# Nanobody replacements against a RelE/ParE family toxin

The target was a bacterial RelE/ParE family toxin from a type II toxin-antitoxin system.

Target sequence: MKYQVILSKAIRRHLNRLPGNVRNIARQQIISLSEQPRPGNAKELEGHPEHYRMWIMGKFRLVWYISEDEQSVDILYVGPKSPELYAYLGLSRTESDSR

Starting nanobody: QVQLQESGGGLVQPGGSLRLSCAASGSIDDIIFNGWYRQAPGKQRELVAAISNVSVTNYADSVKGRFTISRDNAKNTVYLQMNSLKPEDTAVYYCTAFDIPKQKVYWGQGTQVTVSS

In silico complex, binder last:
Amino acid sequence: MKYQVILSKAIRRHLNRLPGNVRNIARQQIISLSEQPRPGNAKELEGHPEHYRMWIMGKFRLVWYISEDEQSVDILYVGPKSPELYAYLGLSRTESDSR
Amino acid sequence: QVQLQESGGGLVQPGGSLRLSCAASGSIDDIIFNGWYRQAPGKQRELVAAISNVSVTNYADSVKGRFTISRDNAKNTVYLQMNSLKPEDTAVYYCTAFDIPKQKVYWGQGTQVTVSS
């Protein structure tokens, strides 16, 4: 079953600003989420069902939300680890510092 | 730079409703999250609600089912509809915005909400 991947204009622009290797890996992972929205290297964000993240090259994160009702994967963030971002997602300071 | 201006605060009785507005201006094209925080006297600032630029929302447990965050992209305005208000909702409410390339949170000046008989 395939999911529709949703990318905003701001996320598309920011992907283009990433270092070329990070950008290429992020694009490949985003495309793959349409067929496998919960890959083995993804982790669900604690306390936020259907919110997932993965590491890209150790320093960057890709964060997305899965809507089973709409059959969509909404890309929420791509970029470095950010305590401010995790506050918007409702994660504790301990969760933002783990791993 | 991003400027955020809140409005719609005030005094309301328990059980009442208010709608807060946050108008955004300036360089807003790269904002990917908008949010509302609140701070009650003697307490730490807490996230109340957040909305992404793909309209995924998150709420504090204490406001789920009572508060709704929304966005009007044509007006560059974010709203917080607050229903079934309780005295413990009394706080200064701040709107916020997260800029992805700058990795920066912008804050409004705050608007007072008071829920009292």

The site on the toxin comprised a basic helix (Arg13, His14, Arg17), a strand surface (Tyr65, Asp74, Leu76, Tyr77), a helix bearing Glu84, Leu85, Tyr88 and Leu89, and nearby loops (His48, Glu70). Numbering is sequential along each chain and follows no antibody scheme.

All structures and binding effects were computed, not measured. Each variant was built from and compared with the best design so far, called the template.

## p.Phe33Leu/p.Phe98Leu

The p.Phe33Leu/p.Phe98Leu variant ranked far worse than the starting design. Binder Phe33 (CDR1) had lain against target Leu85, Tyr88 and Leu89, and binder Phe98 (CDR3) against target Tyr77, Glu84 and Tyr88. The variant could not be placed reliably; the leucines may have lacked the broad faces that the rings offered.

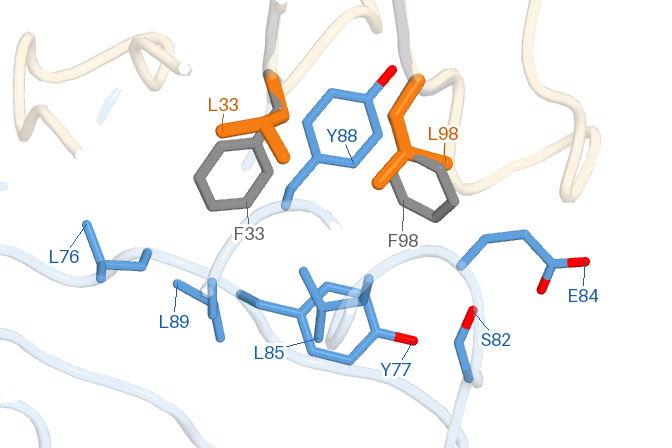
p.Phe33Leu/p.Phe98Leu overlaid on the earlier pose, with old side chains gray, new ones orange, and target residues including Leu85 and Tyr88 blue. In every panel, a dashed line is a polar contact in that particular model; some don't hold up in repeat predictions, and the text doesn't count them.

## p.Phe33Ile/p.Asn58Val/p.Phe98Ser/p.Val105Phe

Predicted affinity was much lower with p.Phe33Ile/p.Asn58Val/p.Phe98Ser/p.Val105Phe. The same two rings beside target Tyr88 were removed, and a new one at binder position 105 did not rescue the variant. No dependable complex emerged, and no single replacement could be blamed.

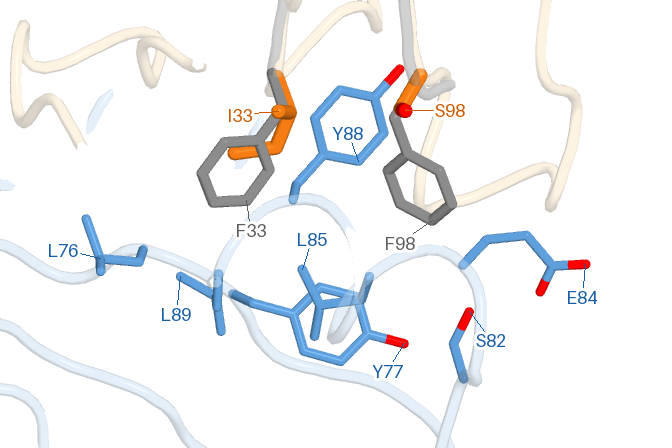
p.Phe33Ile/p.Phe98Ser overlaid on the earlier pose near target Tyr77, Leu85 and Tyr88.

## p.Val54Leu/p.Asn58His

The CDR2 pair p.Val54Leu/p.Asn58His scored above the starting design and became the template. Binder Leu54 kept valine's contacts with target Ile6 and Asp74 and also reached Ser8. Binder Asn58 had only grazed the toxin, whereas histidine rested against target His48 and hydrogen-bonded to it and to the Leu89 backbone. Either larger side chain may have helped by closing a gap.

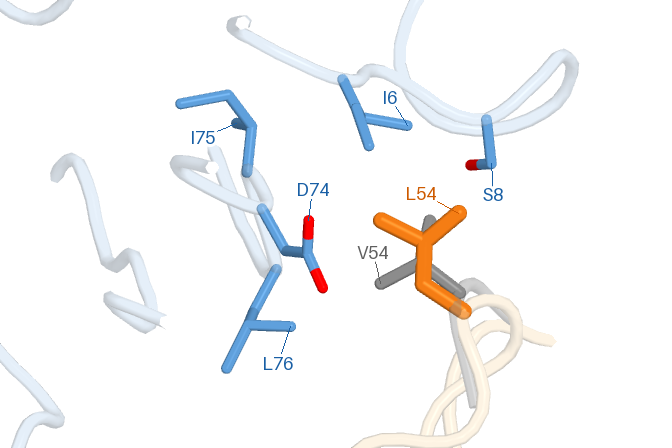
p.Val54Leu beside target Ile6, Ser8 and Asp74.

## p.Ala50Pro/p.Leu54Val/p.His58Lys/p.Ile100Val

Together, p.Ala50Pro/p.Leu54Val/p.His58Lys/p.Ile100Val were predicted to be severely damaging. Both recent replacements were lost, and binder residues touching target Tyr88 (Ala50) and His14 and Tyr77 (Ile100) changed. Proline might also have strained the backbone, but the binding geometry was too uncertain to tell.

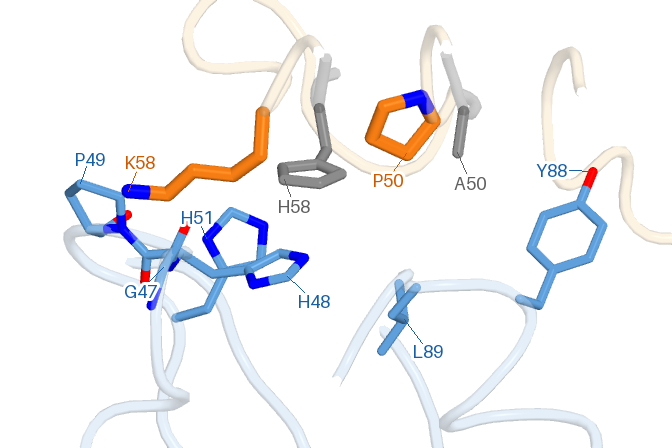
p.Ala50Pro/p.His58Lys overlaid on the earlier pose near target His48, Tyr88 and Leu89.

## p.Ile32Val/p.Ser55Arg/p.Pro101Glu/p.Val105Thr

With p.Ile32Val/p.Ser55Arg/p.Pro101Glu/p.Val105Thr, predicted affinity was higher, and all four replacements were carried forward. Binder Pro101 had simply touched target Arg17; glutamate formed a salt bridge with it and a hydrogen bond to target His14. Binder Thr105 hydrogen-bonded to target Glu84, replacing valine's nonpolar contact.

Binder Val32 kept target Ile11 but lost Tyr77, and binder Arg55 found no stable partner. Binder Asp30 lost its bridge to target Arg17, and binder Phe33 its contact with target Leu89. Better polar matching plausibly outweighed these losses, though no replacement was tested alone.

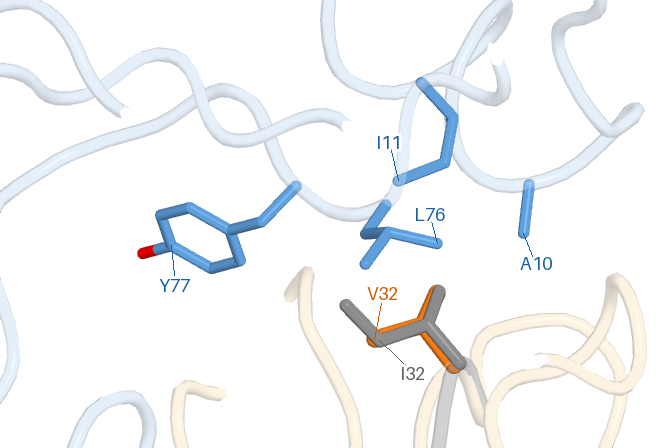
p.Ile32Val beside target Ala10, Ile11 and Tyr77.

## p.Gln103Leu

The replacement p.Gln103Leu scored below the template. Leucine still touched target Pro80 but could not reproduce glutamine's hydrogen bond to target Tyr77. A polar side chain seemed preferable here, even though binder Ala97 gained a backbone hydrogen bond to target Tyr88.

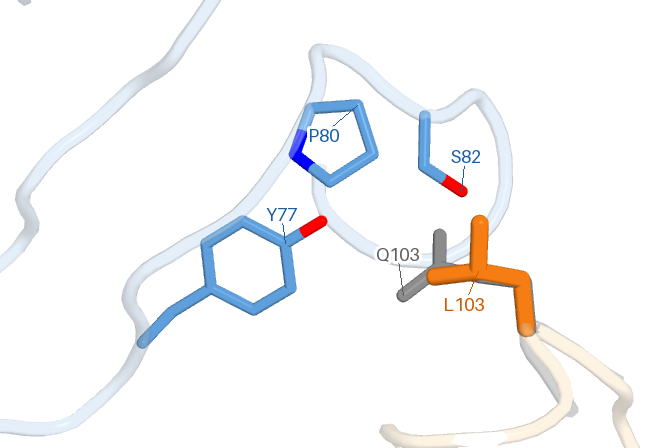
p.Gln103Leu beside target Tyr77, Pro80 and Ser82.

## p.Val56Leu

Predicted affinity was lower for p.Val56Leu. Both side chains contacted target Tyr65 and Leu76. Binder Arg55 gained salt bridges to target Glu70 and Asp74 and a hydrogen bond to Ser72, while binder His58 lost its hydrogen bond to target His48. These mixed changes did not clearly explain the result.

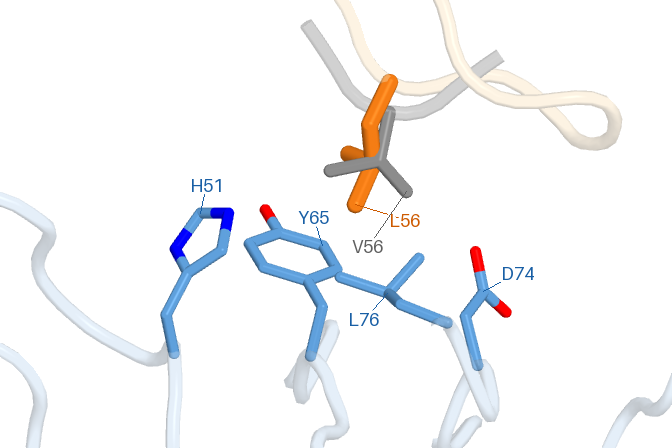
p.Val56Leu beside target Tyr65 and Leu76.

## p.Val32Asp/p.Asn34His/p.His58Phe/p.Thr105Lys

The combination p.Val32Asp/p.Asn34His/p.His58Phe/p.Thr105Lys ranked far worse. Its placement on the toxin was unreliable. Possible causes included a charge introduced beside nonpolar target Ile11 and the removal of side chains that had hydrogen-bonded to target His48 and Glu84.

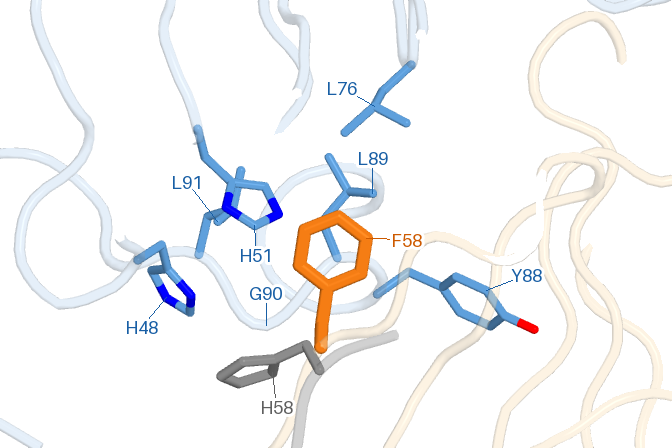
p.His58Phe near target His48, His51 and Leu89.

## p.Thr57Leu

The single replacement p.Thr57Leu was predicted to be advantageous and joined the template. Threonine had made no lasting contact, whereas leucine reached target Leu76 and Leu89, probably burying more hydrophobic surface.

Other contacts shifted too. Binder Asp30 regained its bridge to target Arg17, binder Val32 and Asn53 settled against target Ala10 and Ser8 respectively, and binder Val56 left target Tyr65 and Leu76.

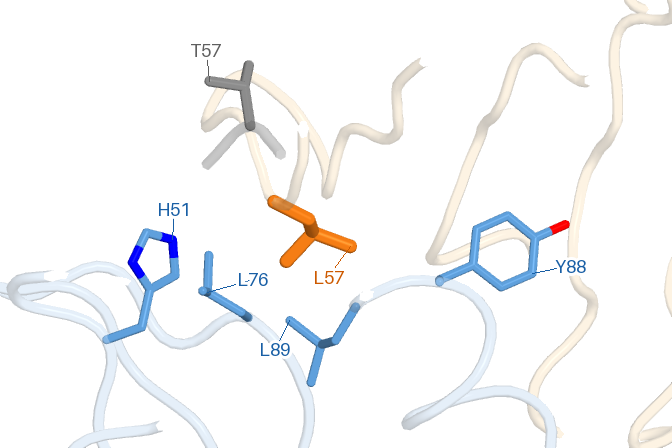
p.Thr57Leu near target Leu76 and Leu89, with the old binder overlaid on the new pose.

## p.Phe33Asn

Against this new template, p.Phe33Asn ranked worse. Phenylalanine had spanned target Tyr77, Leu85 and Tyr88; the smaller, polar asparagine retained only Tyr88. This isolated change suggested that the patch favored a large hydrophobic side chain.

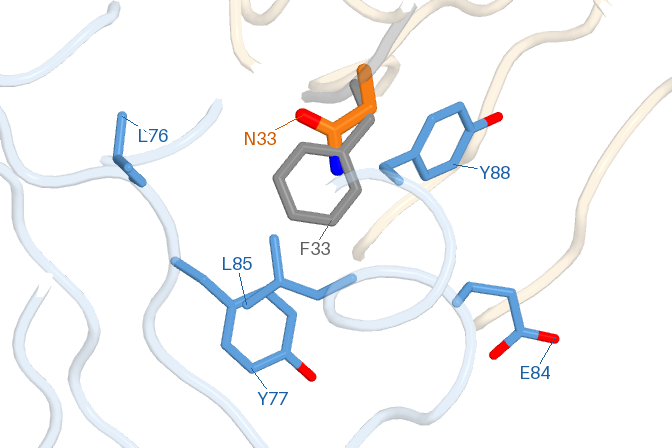
p.Phe33Asn beside target Tyr77, Leu85 and Tyr88.

## p.Asp30Val/p.Arg55Lys/p.Phe98Tyr/p.Gln103Arg

The variant p.Asp30Val/p.Arg55Lys/p.Phe98Tyr/p.Gln103Arg scored far below the template. In the template, binder Asp30 bridged target Arg13 and Arg17, which valine could not do. Binder Arg55 by then lay along target Tyr65, Asp74 and Leu76 and bridged Glu70 and Asp74, while binder Gln103 hydrogen-bonded to target Ser82. Without a trustworthy model of the variant complex, the cause remained open.

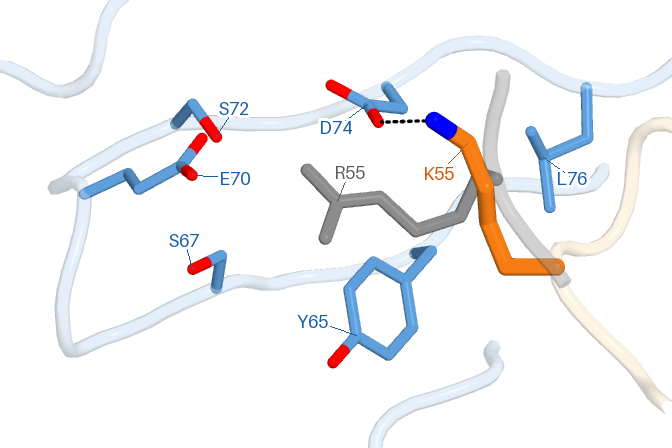
p.Arg55Lys near target Tyr65, Glu70 and Asp74.

## p.Phe33Val/p.Ala50Gly/p.Arg55His/p.Val56Pro

Predicted affinity was far lower after p.Phe33Val/p.Ala50Gly/p.Arg55His/p.Val56Pro. Binder Val33 reached only target Tyr88, which binder Gly50 scarcely brushed. Binder His55 preserved arginine's packing and hydrogen-bonded to target Asp74 but lacked both salt bridges. Binder Pro56 lost the backbone hydrogen bond to target His51. The losses probably accumulated.

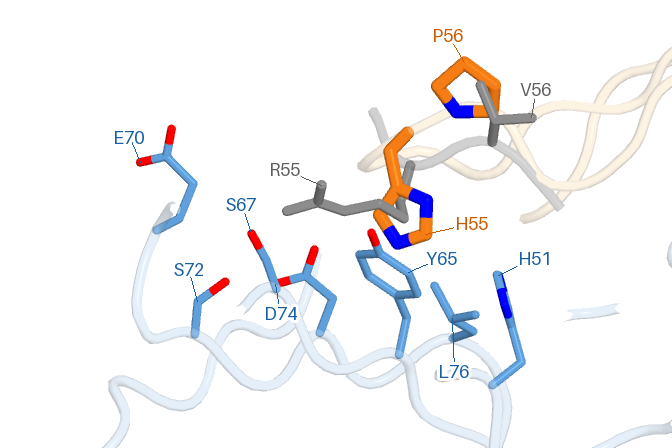
p.Arg55His/p.Val56Pro beside target His51, Glu70 and Asp74.

## p.Phe33Arg/p.Ala50Gly

The pair p.Phe33Arg/p.Ala50Gly was predicted to be strongly damaging. Binder Arg33 gained a salt bridge to target Glu84 and kept Leu85 and Tyr88, but lost Tyr77. Glycine gave up most of alanine's contact with target Tyr88, and binder His58 lost both hydrogen bonds. The new charge pair apparently could not compensate.

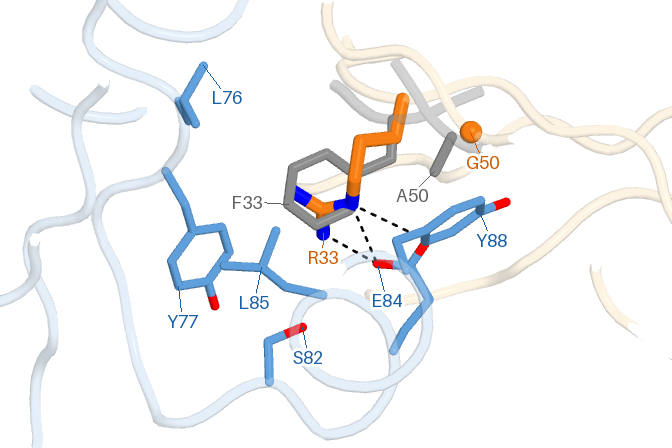
p.Phe33Arg/p.Ala50Gly beside target Glu84, Leu85 and Tyr88.

## p.His58Leu/p.Thr96Phe/p.Ile100Tyr/p.Glu101Phe

The set p.His58Leu/p.Thr96Phe/p.Ile100Tyr/p.Glu101Phe ranked much worse. Binder Tyr100 added contacts with target Gly79 and Pro80 and a hydrogen bond to the Val78 backbone. However, the other replacements erased hydrogen bonds to target His48, Leu89, Tyr88 and His14, plus a salt bridge to Arg17, and binder Val32 and Ala50 lost their packing. Nonpolar bulk seemed a poor substitute for matched polar groups.

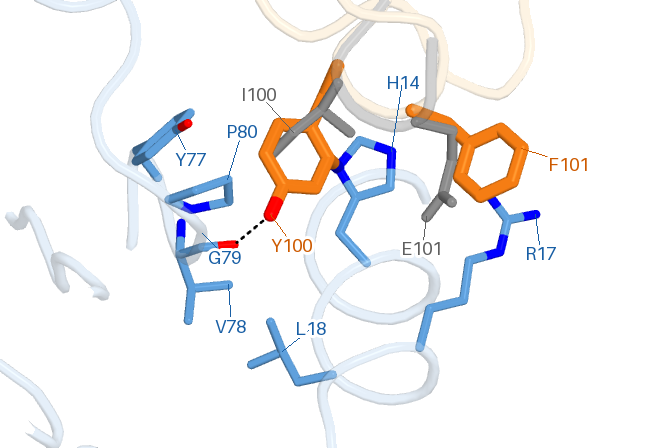
p.Ile100Tyr/p.Glu101Phe beside target His14, Arg17 and Tyr77.

## p.Asp29Lys/p.Asp30Asn/p.Asn34Asp/p.Leu57Phe

The replacements p.Asp29Lys/p.Asp30Asn/p.Asn34Asp/p.Leu57Phe were predicted to be tolerated, ranking about level with the template, and were not kept. Binder Asn30 traded aspartate's salt bridges for a hydrogen bond to target Arg13, which binder Lys29 now also engaged. Binder Phe57 kept target Leu89 and exchanged Leu76 for His51. Gains and losses may have balanced.

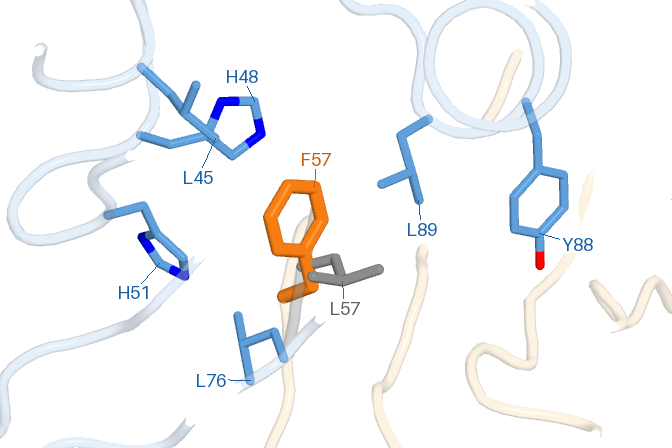
p.Leu57Phe beside target His51, Leu76 and Leu89.

## p.Asn34Asp/p.Gly35Asp

With p.Asn34Asp/p.Gly35Asp, the design scored far below the template. Both original residues had only skimmed target Tyr88. Binder Asp35 now pressed against that ring, binder Leu47 lost contact with it, and binder His58 lost its hydrogen bonds. Binder Asp34 had no stable partner and had appeared in the preceding tolerated variant, so charge or crowding at position 35 was the likelier, though unproven, cause.

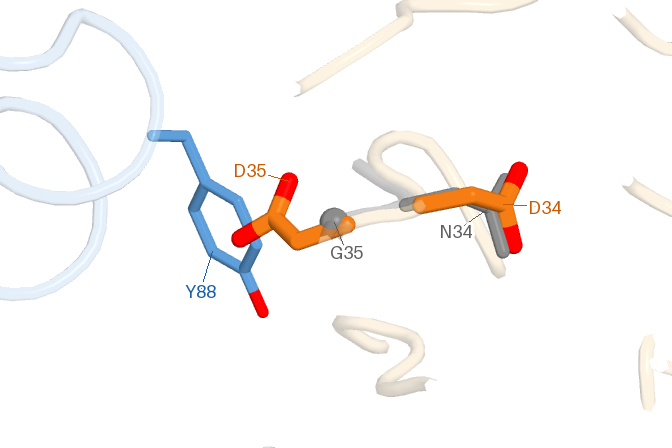
p.Asn34Asp/p.Gly35Asp near target Tyr88.

## p.Arg55Gly

The p.Arg55Gly variant ranked worse. Glycine gave up arginine's packing and its salt bridges to target Glu70 and Asp74, and binder Asp30 lost its bridge to target Arg17. Binder Val56 moved against target Tyr65 and Asp74 but apparently could not replace the long, charged side chain.

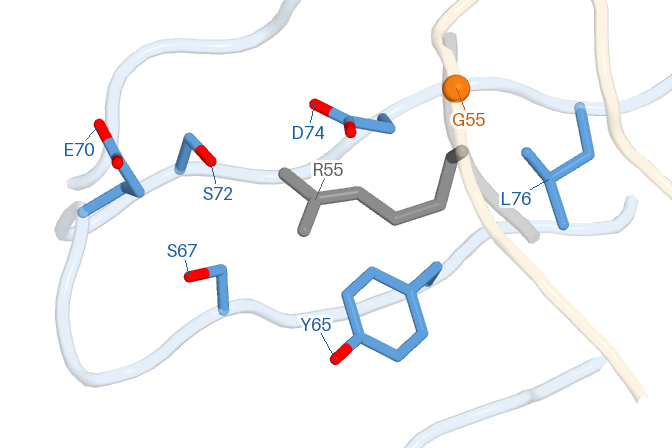
p.Arg55Gly beside target Tyr65, Glu70 and Asp74.

## Final design and predicted preferences

The best design was p.Ile32Val/p.Val54Leu/p.Ser55Arg/p.Thr57Leu/p.Asn58His/p.Pro101Glu/p.Val105Thr. It ranked far better than the start, and its interface was modelled with confidence.

Final nanobody: QVQLQESGGGLVQPGGSLRLSCAASGSIDDIVFNGWYRQAPGKQRELVAAISNLRVLHYADSVKGRFTISRDNAKNTVYLQMNSLKPEDTAVYYCTAFDIEKQKTYWGQGTQVTVSS

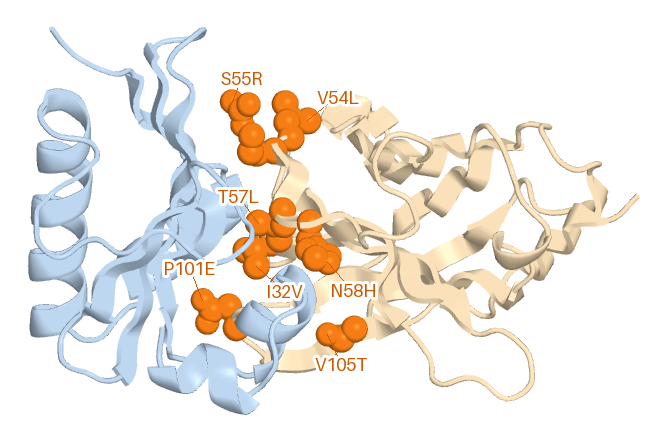
The final complex, with the target pale blue, the binder pale orange, and side chains that differ from the start as orange spheres.

Around target Tyr88, the predictions favored keeping the binder's aromatic Phe33 and Phe98, nonpolar Leu47 and Ala50, and hydrogen-bonding Thr96. In binder CDR2, they favored Arg55 facing target Glu70 and Asp74, a hydrophobic residue 57 near target Leu76 and Leu89, and His58 hydrogen-bonding to target His48 and the Leu89 backbone. Acidic binder residues 30 and 101 complemented the basic helix, although Asn30 was tolerated in one combination, and binder position 103 preferred glutamine to leucine.

Single replacements supported the choices at binder positions 33, 55, 56, 57 and 103; the rest relied on grouped replacements or modelled contacts. The predictions argued against shrinking binder Phe33 or Arg55, enlarging Val56, crowding target Tyr88 with charged groups, and trading matched polar contacts for hydrophobic bulk.